Client: The target is a GTP pyrophosphokinase from Gammaproteobacteria, possibly one domain of it: MYLFESLNQLIQNYLPEDQIKRLRQAYLVARDAHEGQTRSSGEPYITHPVAVACILAEMKLDYETLMAALLHDVIEDTPATYQDMEQLFGKSVAELVEGCRNLISSSSAIRKRRRPKTFAK

The starting binder is a nanobody of 118 residues: QWQLVESGGGLVQAGGSLRLSCTASGFTESIETMGWYRQTAGNEREWVAMIFAGGMTLYADSVKGRFTISRDNAKNTVYLQMNSLKPEDTAVYYCATTAEDDVDGRSWGQGTPVTVSS

Computed backbone of the complex, before any changes:
């Protein structure tokens, strides 16, 4: 089951501690925002954004991209809002989350920012 | 071993107020977050509010402007001030904590029922 520790093991060796703390906070926000939501497999919904973040972390993507992966469904699928993301994590992260709209591509995001790809479930 | 004790639930008329309390004891770890959640019969539990150790707060959109989460560090207590209550707020309210060193786990209280009559 993909929970924060799965991501933590991947990032400890390439991100500074202050960024890991921010990613932990983003995980906890997403976990609570998705409370009571489940995947079709029956697992807690939070396991989906964590799995996405783990794929991106294996590619050594930057901390803000990992934040956006954790939070990408929060505005669309939960009671949390864009203003909440901006207040908690700053404008850069909030804009990435808003701009994704379920369009996270694991490799395309690095190569072409304008490419309109939908990241599938 | 964490023990969480909730209190303050009860019956109130719509438009009224209640203040929930949750006292945590037996801690051996640093708390990363404390939060309030609620559940109605036959439905999934939903998140209501959270407060980080540093004091940052976040609310579900359905309660913004009506509910306020706060903490008293000296008493290891978190509060939920619930104002302008609606019948839709009727639920069992739970407190939970997440430790800094085990963010994949939570410690839960037993719940305190809140009923808002129209």
């Amino acid at each position: 089951m993909y929970l924060f520790e799965s991501l933590n093991q991947l990032i400890q060796n390439y991100l500074p501690e202050d960024q890991i703390k921010r990613l932990r906070q983003a995980y906890l926000v997403a976990r609570d925002a998705h409370e009571g939501q489940t995947r079709s497999s029956g697992e807690p919904y939070i396991t989906h954004p964590v799995a996405v973040a783990c794929i991106l972390a294996e590619m050594k993507l930057d901390y803000e991209t990992l934040m956006a992966a954790l939070l990408h469904d929060v505005i669309e699928d939960t009671p949390a809002t864009y203003q909440d993301m901006e207040q908690l994590f700053g404008k850069s992260v909030a804009e990435l989350v808003e701009g994704c709209r379920n369009l996270i591509s694991s490799s395309s995001a690095i190569r072409k920012r304008r490419r309109p790809k939908t990241f599938a479930k | 071993q964490w023990q969480l004790v909730e209190s303050g639930g009860g019956l109130v008329q719509a438009g009224g107020s209640l203040r929930l309390s949750c006292t945590a004891s037996g801690f051996t770890e640093s708390i990363e977050t404390m939060g309030w959640y609620r559940q109605t019969a036959g439905n999934e539990r939903e998140w209501v509010a959270m407060i980080f150790a540093g004091g940052m707060t976040l609310y579900a959109d359905s309660v913004k402007g009506r509910f306020t989460i706060s903490r008293d560090n000296a008493k290891n207590t978190v509060y939920l001030q619930m104002n302008s209550l609606k019948p839709e707020d009727t639920a069992v309210y739970y407190c939970a904590t997440t430790a800094e060193d085990d963010v994949d786990g939570r410690s839960w209280g037993q719940g305190t029922p809140v009923t808002v009559s129209s």

Where does it sit?

Consultant: On a mostly helical surface, where the target's hydrophobic L28 and V29 adjoin charged R31, D32 and E35. Its N-terminal residues and the stretch from P79 to L88 also contribute. Every structure and outcome here is computed, not measured. Numbering is sequential along each chain, with no antibody scheme.

Client: The L58Y, R106K variant binds about as well as the start. True or false?

Consultant: False; it is predicted to bind far worse. In CDR2, L58 rests against target V29, D84 and L88, while CDR3's R106 forms salt bridges with target D32 and E35. Tyrosine adds bulk, and lysine keeps the charge but lacks arginine's broad bonding group. The variant has no reliable pose to show which matters.

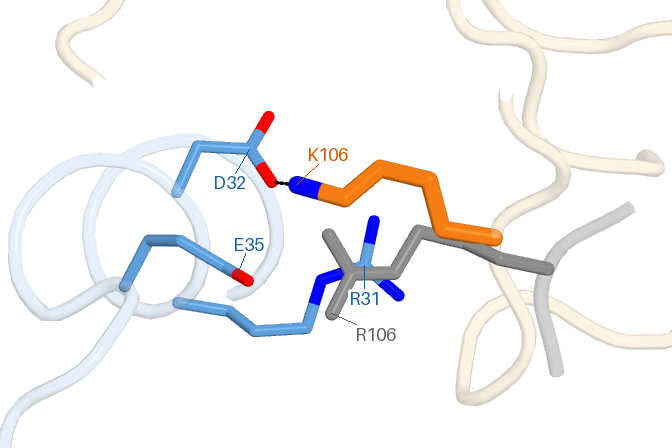
R106K beside target R31, D32 and E35, with the old side chain gray, the new one orange and target residues blue. Throughout, dashed lines are the polar contacts of just the one model drawn; a bond that most other predictions lack is treated as absent in the text.

Client: What is the effect of D104E with R106K?

Consultant: Negative, and strongly so in the prediction. CDR3's D104 hydrogen-bonds to target Y27 and the backbone of F4 and E5. Glutamate's extra carbon may spoil that fit, but the variant cannot be placed confidently, and R106 changes too.

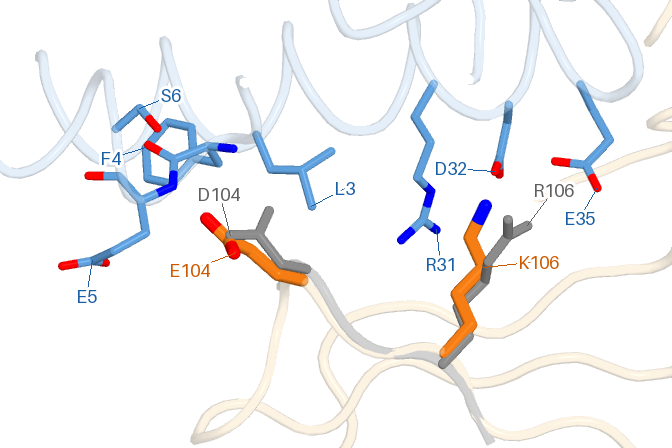
D104E and R106K overlaid on the earlier pose, near target F4, E5, D32 and E35.

Client: What's the verdict on M56V with D104F?

Consultant: Unfavorable: much weaker predicted binding, with no dependable pose. CDR2's M56 lies against target L88, and valine shortens its reach. Phenylalanine cannot make the side-chain hydrogen bonds of binder D104, a plausible cost that this pair does not isolate.

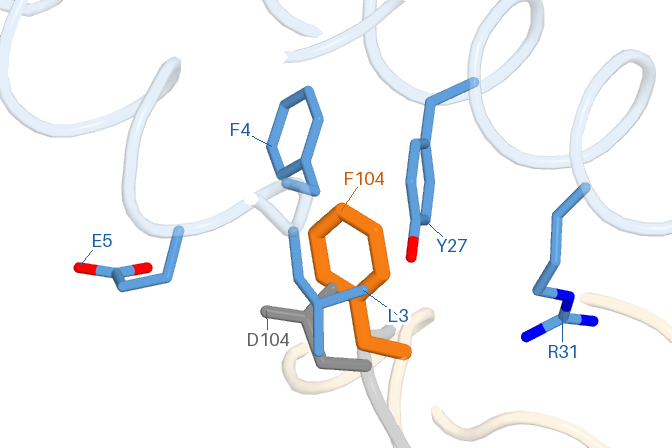
D104F overlaid on the earlier pose, near target F4, E5 and Y27.

Client: Should L58D with R106Y count as a gain of binding?

Consultant: No, it is expected to lose heavily. Aspartate at binder position 58 would bring negative charge near target D84, while tyrosine removes the positive charge facing target D32 and E35. Both reasons are inferences, since the new contacts are unresolved.

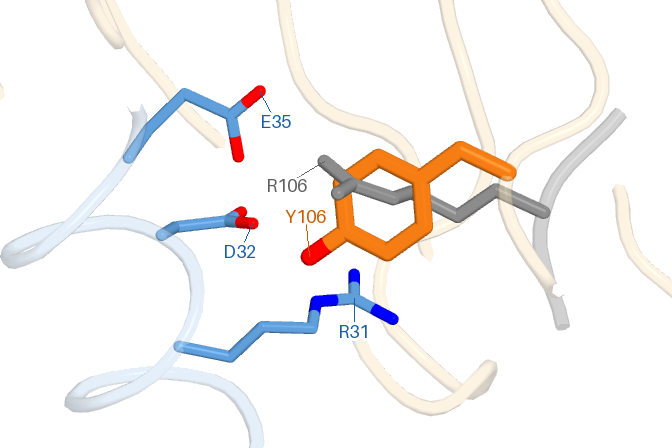
R106Y overlaid on the earlier pose, near target R31, D32 and E35.

Client: E32R and the incumbent, still the starting design, bind about equally. True or false?

Consultant: False; modelled binding is far worse. The binder's E32, in CDR1, leans on target L28. Arginine is longer and reverses the charge near target R24, so crowding or repulsion is possible, though no trustworthy pose confirms either.

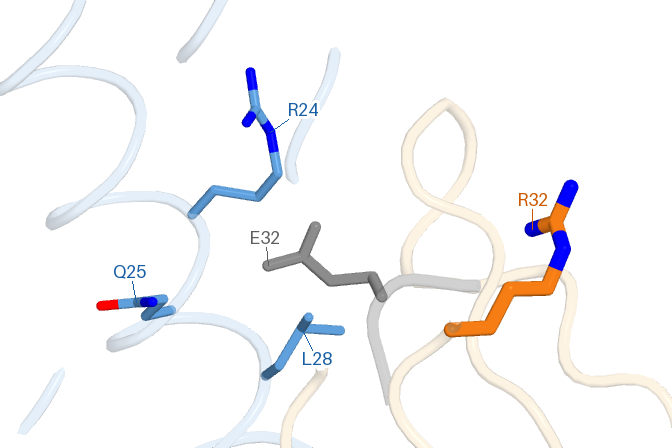
E32R overlaid on the earlier pose, near target R24, Q25 and L28.

Client: How would you sum up M56G?

Consultant: Positive: predicted binding improves, and this becomes the incumbent. Glycine only grazes target L88, where methionine made a fuller contact, but binder F52 now settles against L88. Removing the side chain may give CDR2 room to adjust.

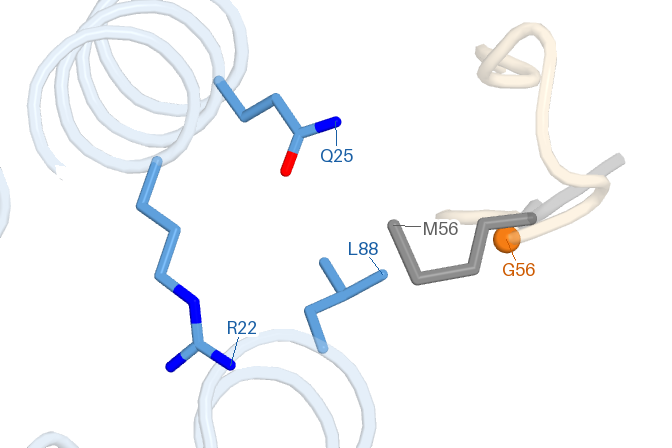
M56G beside target R22, Q25 and L88.

Client: With G56 carried forward, what's the verdict on T57L with R106Y?

Consultant: Unfavorable: computed binding is far weaker. CDR2's T57 just brushes target L88, whereas binder R106 pairs with two target acids. Losing that charge is the more obvious suspect, but without a clear pose or a single substitution, leucine cannot be cleared.

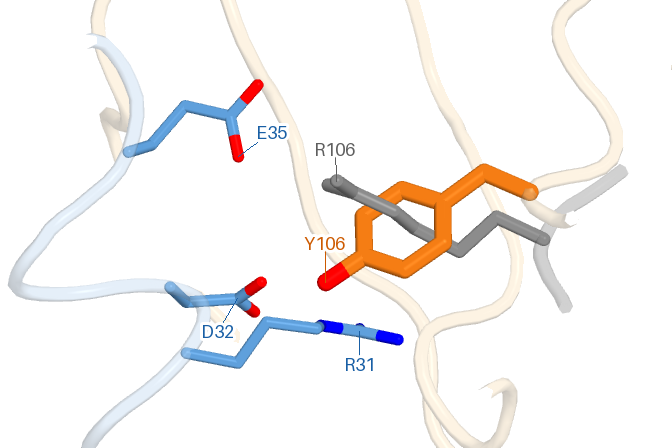
R106Y placed on the earlier pose, beside target R31, D32 and E35.

Client: Is M50F with T98E a gain-of-binding variant?

Consultant: No, a large loss is predicted, with placement uncertain. CDR2's M50 covers target L28 and V29; CDR3's T98 touches L28 and hydrogen-bonds to target R31. A rigid ring may fit less well than flexible methionine, and glutamate, though it could pair with R31, would put charge beside a hydrophobic patch.

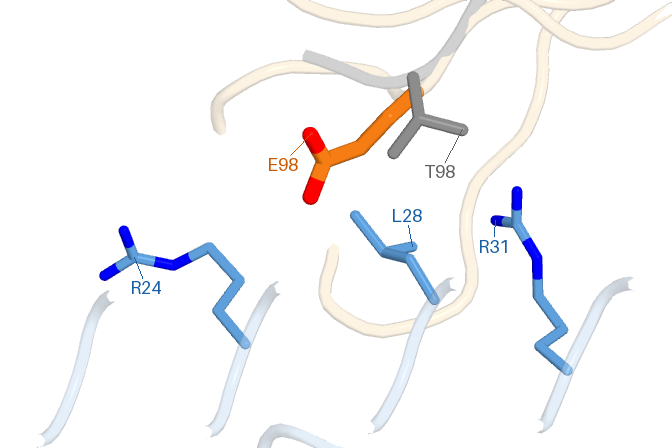
T98E overlaid on the earlier pose, near target R24, L28 and R31.

Client: E32F with G105E roughly matches the incumbent. True or false?

Consultant: False; expected binding is far worse. Binder E32 contacts target L28, and CDR3's G105 skims target R31. Phenylalanine beside leucine and glutamate beside arginine both sound compatible, yet no convincing pose results. The contacts don't explain this one.

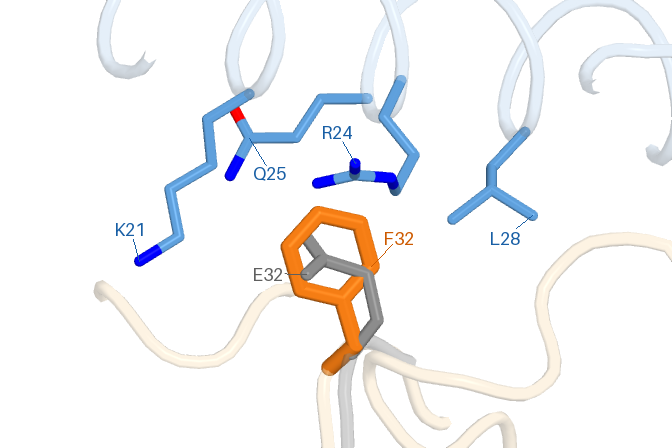
E32F beside target K21, R24, Q25 and L28.

Client: A verdict on E32D with R106K?

Consultant: Negative, by a wide predicted margin. Both substitutions keep their charge but shorten the side chain, one facing target L28 and the other target D32 and E35. The new arrangement is unknown, but charge alone appears insufficient at one position or both.

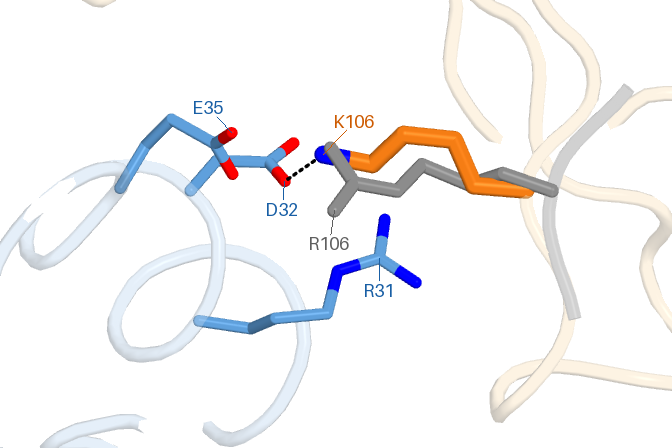
R106K beside target R31, D32 and E35.

Client: What's the binding verdict on T33G with G105R?

Consultant: Unfavorable: far weaker in the prediction, with no settled pose. CDR1's T33 lightly touches target L28 and R31, and binder G105 also lies by R31. Glycine might loosen CDR1, while the added arginine might crowd or repel R31; their effects cannot be separated.

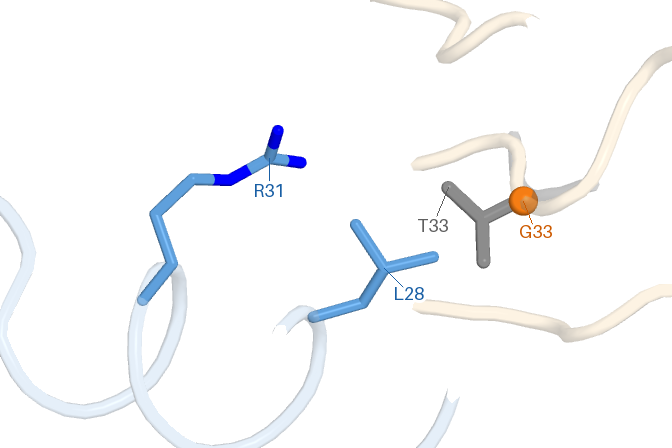
T33G beside target L28 and R31.

Client: Does D104V alone gain binding?

Consultant: No, predicted binding falls sharply, and no reliable pose remains. Binder D104 nestles against target L3 and F4 and hydrogen-bonds to F4, E5 and Y27. Aspartate suits exposed backbone amides at the start of a helix, whereas valine's side chain accepts no hydrogen bonds. As a single substitution, it suggests that this polar network is an anchor.

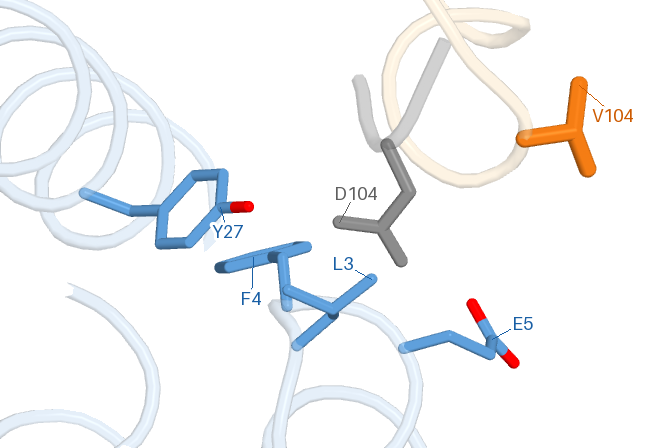
D104V overlaid on the earlier pose, near target L3, F4, E5 and Y27.

Client: T33H with F52L binds about as well as the incumbent. True or false?

Consultant: False; it is predicted to bind better, and both substitutions carry forward. Where threonine hardly reached the target, H33 presses on L28 and hydrogen-bonds to target D32. In CDR2, L52 keeps phenylalanine's contact with target Q25 but gives up V29 and L88. Binder E44, M50 and L58 also lose contact with target G36, L28 and V29, respectively. Histidine's new bond may outweigh those losses, but neither substitution is tested alone.

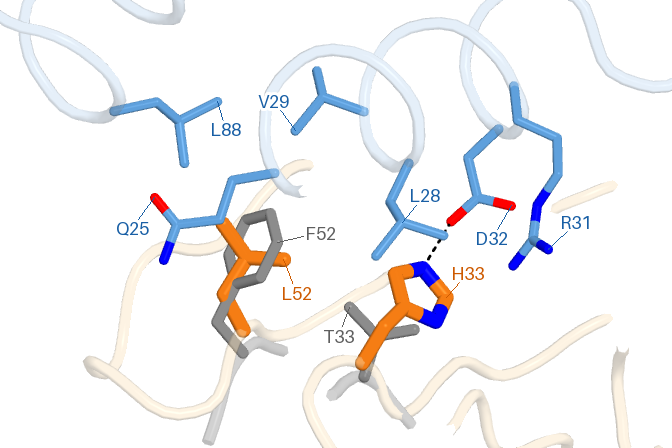
F52L and T33H beside target Q25, L28, V29, D32 and L88.

Client: On that incumbent, what is the effect of D104Y with R106Y?

Consultant: Negative, with a large computed drop and no credible pose. The incumbent's D104 bonds to the target's N-terminal backbone, and its R106 pairs with target E35. Two bulky, neutral rings probably cannot reproduce those interactions.

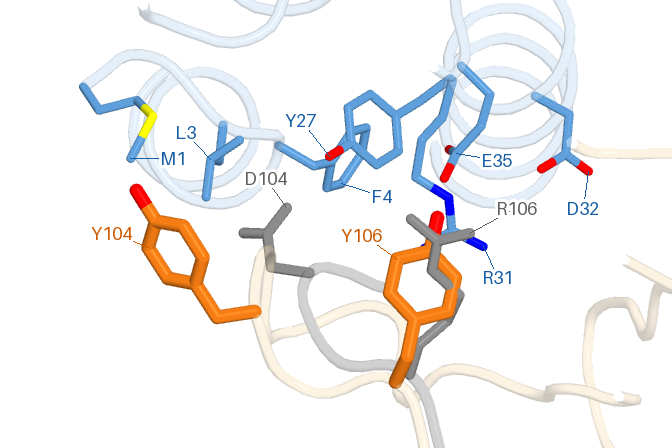
R106Y and D104Y overlaid on the earlier pose, near target F4, Y27, D32 and E35.

Client: And the verdict on H33G with D104S?

Consultant: Unfavorable: expected binding is much weaker, and the pose is in doubt. Glycine removes the ring that meets target L28 and D32. Serine is polar, but being shorter than aspartate and uncharged, it may not span target F4, E5 and Y27. Either loss could contribute.

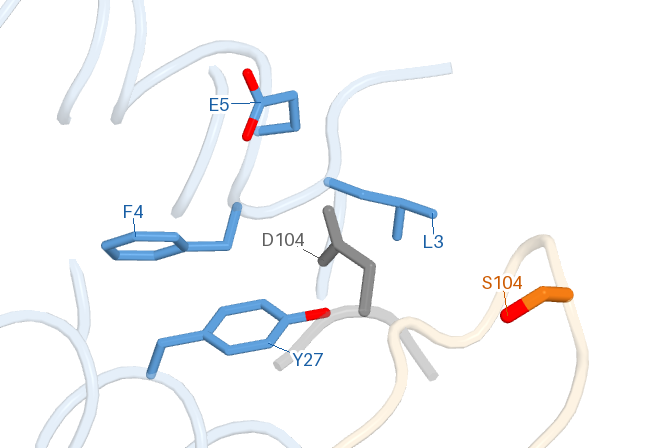
D104S overlaid on the earlier pose, near target L3, F4, E5 and Y27.

Client: Should L52F with E100D be considered a gain of binding?

Consultant: No, it is modelled as far worse, without a secure placement. Binder L52 touches target Q25, and CDR3's E100 forms a salt bridge with target R24 while lying near E17. Aspartate may fall short of R24. Earlier designs accommodate F52, but they lack H33, so the ring may also play a part.

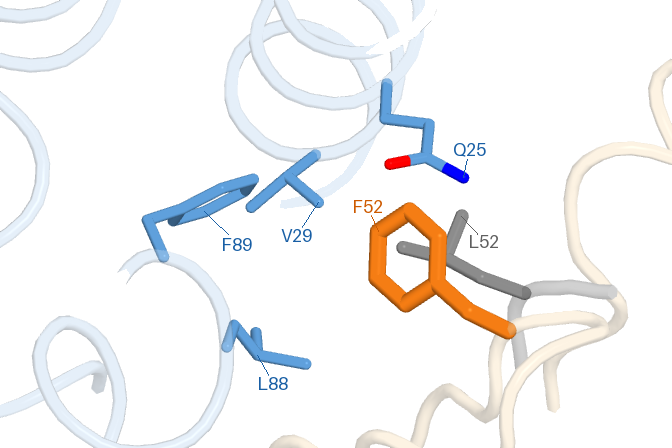
L52F beside target Q25, V29, L88 and F89.

Client: A53S with G54N and the incumbent bind about equally. True or false?

Consultant: False; predicted binding is better, and both are kept. These CDR2 positions previously made no steady contact. Now S53 brushes target K21 and Q25, and N54 grazes Q25. Binder E32 gains contact with Q25, while framework Y37 loses its contact with target E35. Small polar groups plausibly suit this polar edge, though such light touches explain the gain only partly.

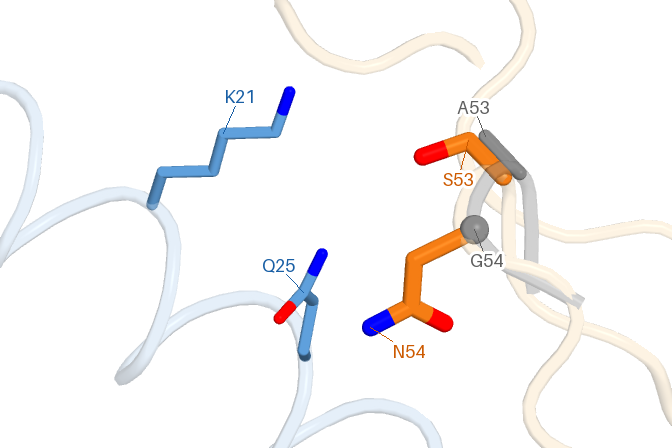
A53S and G54N beside target K21 and Q25.

Client: Which design comes out best overall?

Consultant: That last variant, which carries T33H, F52L, A53S, G54N and M56G. It is predicted to bind far better than the start, with a confidently modelled interface. Its sequence is: QWQLVESGGGLVQAGGSLRLSCTASGFTESIEHMGWYRQTAGNEREWVAMILSNGGTLYADSVKGRFTISRDNAKNTVYLQMNSLKPEDTAVYYCATTAEDDVDGRSWGQGTPVTVSS

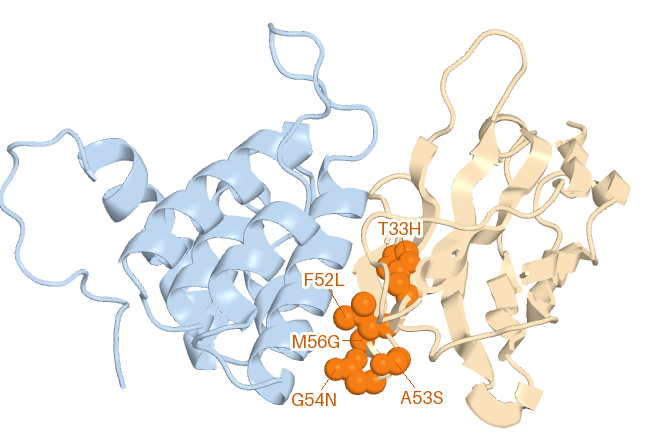
The final complex, with the target pale blue, the binder pale orange and side chains that differ from the start as orange spheres.

Client: So what does this target want from a binder?

Consultant: The predictions favor a CDR3 with precisely matched polar groups. Aspartate at 104 meets the target's N-terminal backbone and Y27. Arginine at 106 pairs with target D32 and E35, and glutamate at 100 with target R24, though evidence for those two comes only from paired substitutions. Binder T98 and V103 cover target L28 and hydrogen-bond to R31.

In CDR1, they favor glutamate at 32 against target Q25 and L28, and histidine at 33 reaching target D32, accompanied by leucine at 52. Elsewhere in CDR2, they favor methionine at 50 over target V29, small polar residues at 53 and 54, and glycine at 56. Framework Y37 and W47 hydrogen-bond to target D32, while binder L58 and K64 meet target D84.

The clearest things to avoid are arginine at 32 and valine at 104, each very costly to predicted binding by itself. Even charge-preserving swaps deserve caution, since every variant that replaces binder E32, E100, D104 or R106 is predicted to bind far worse.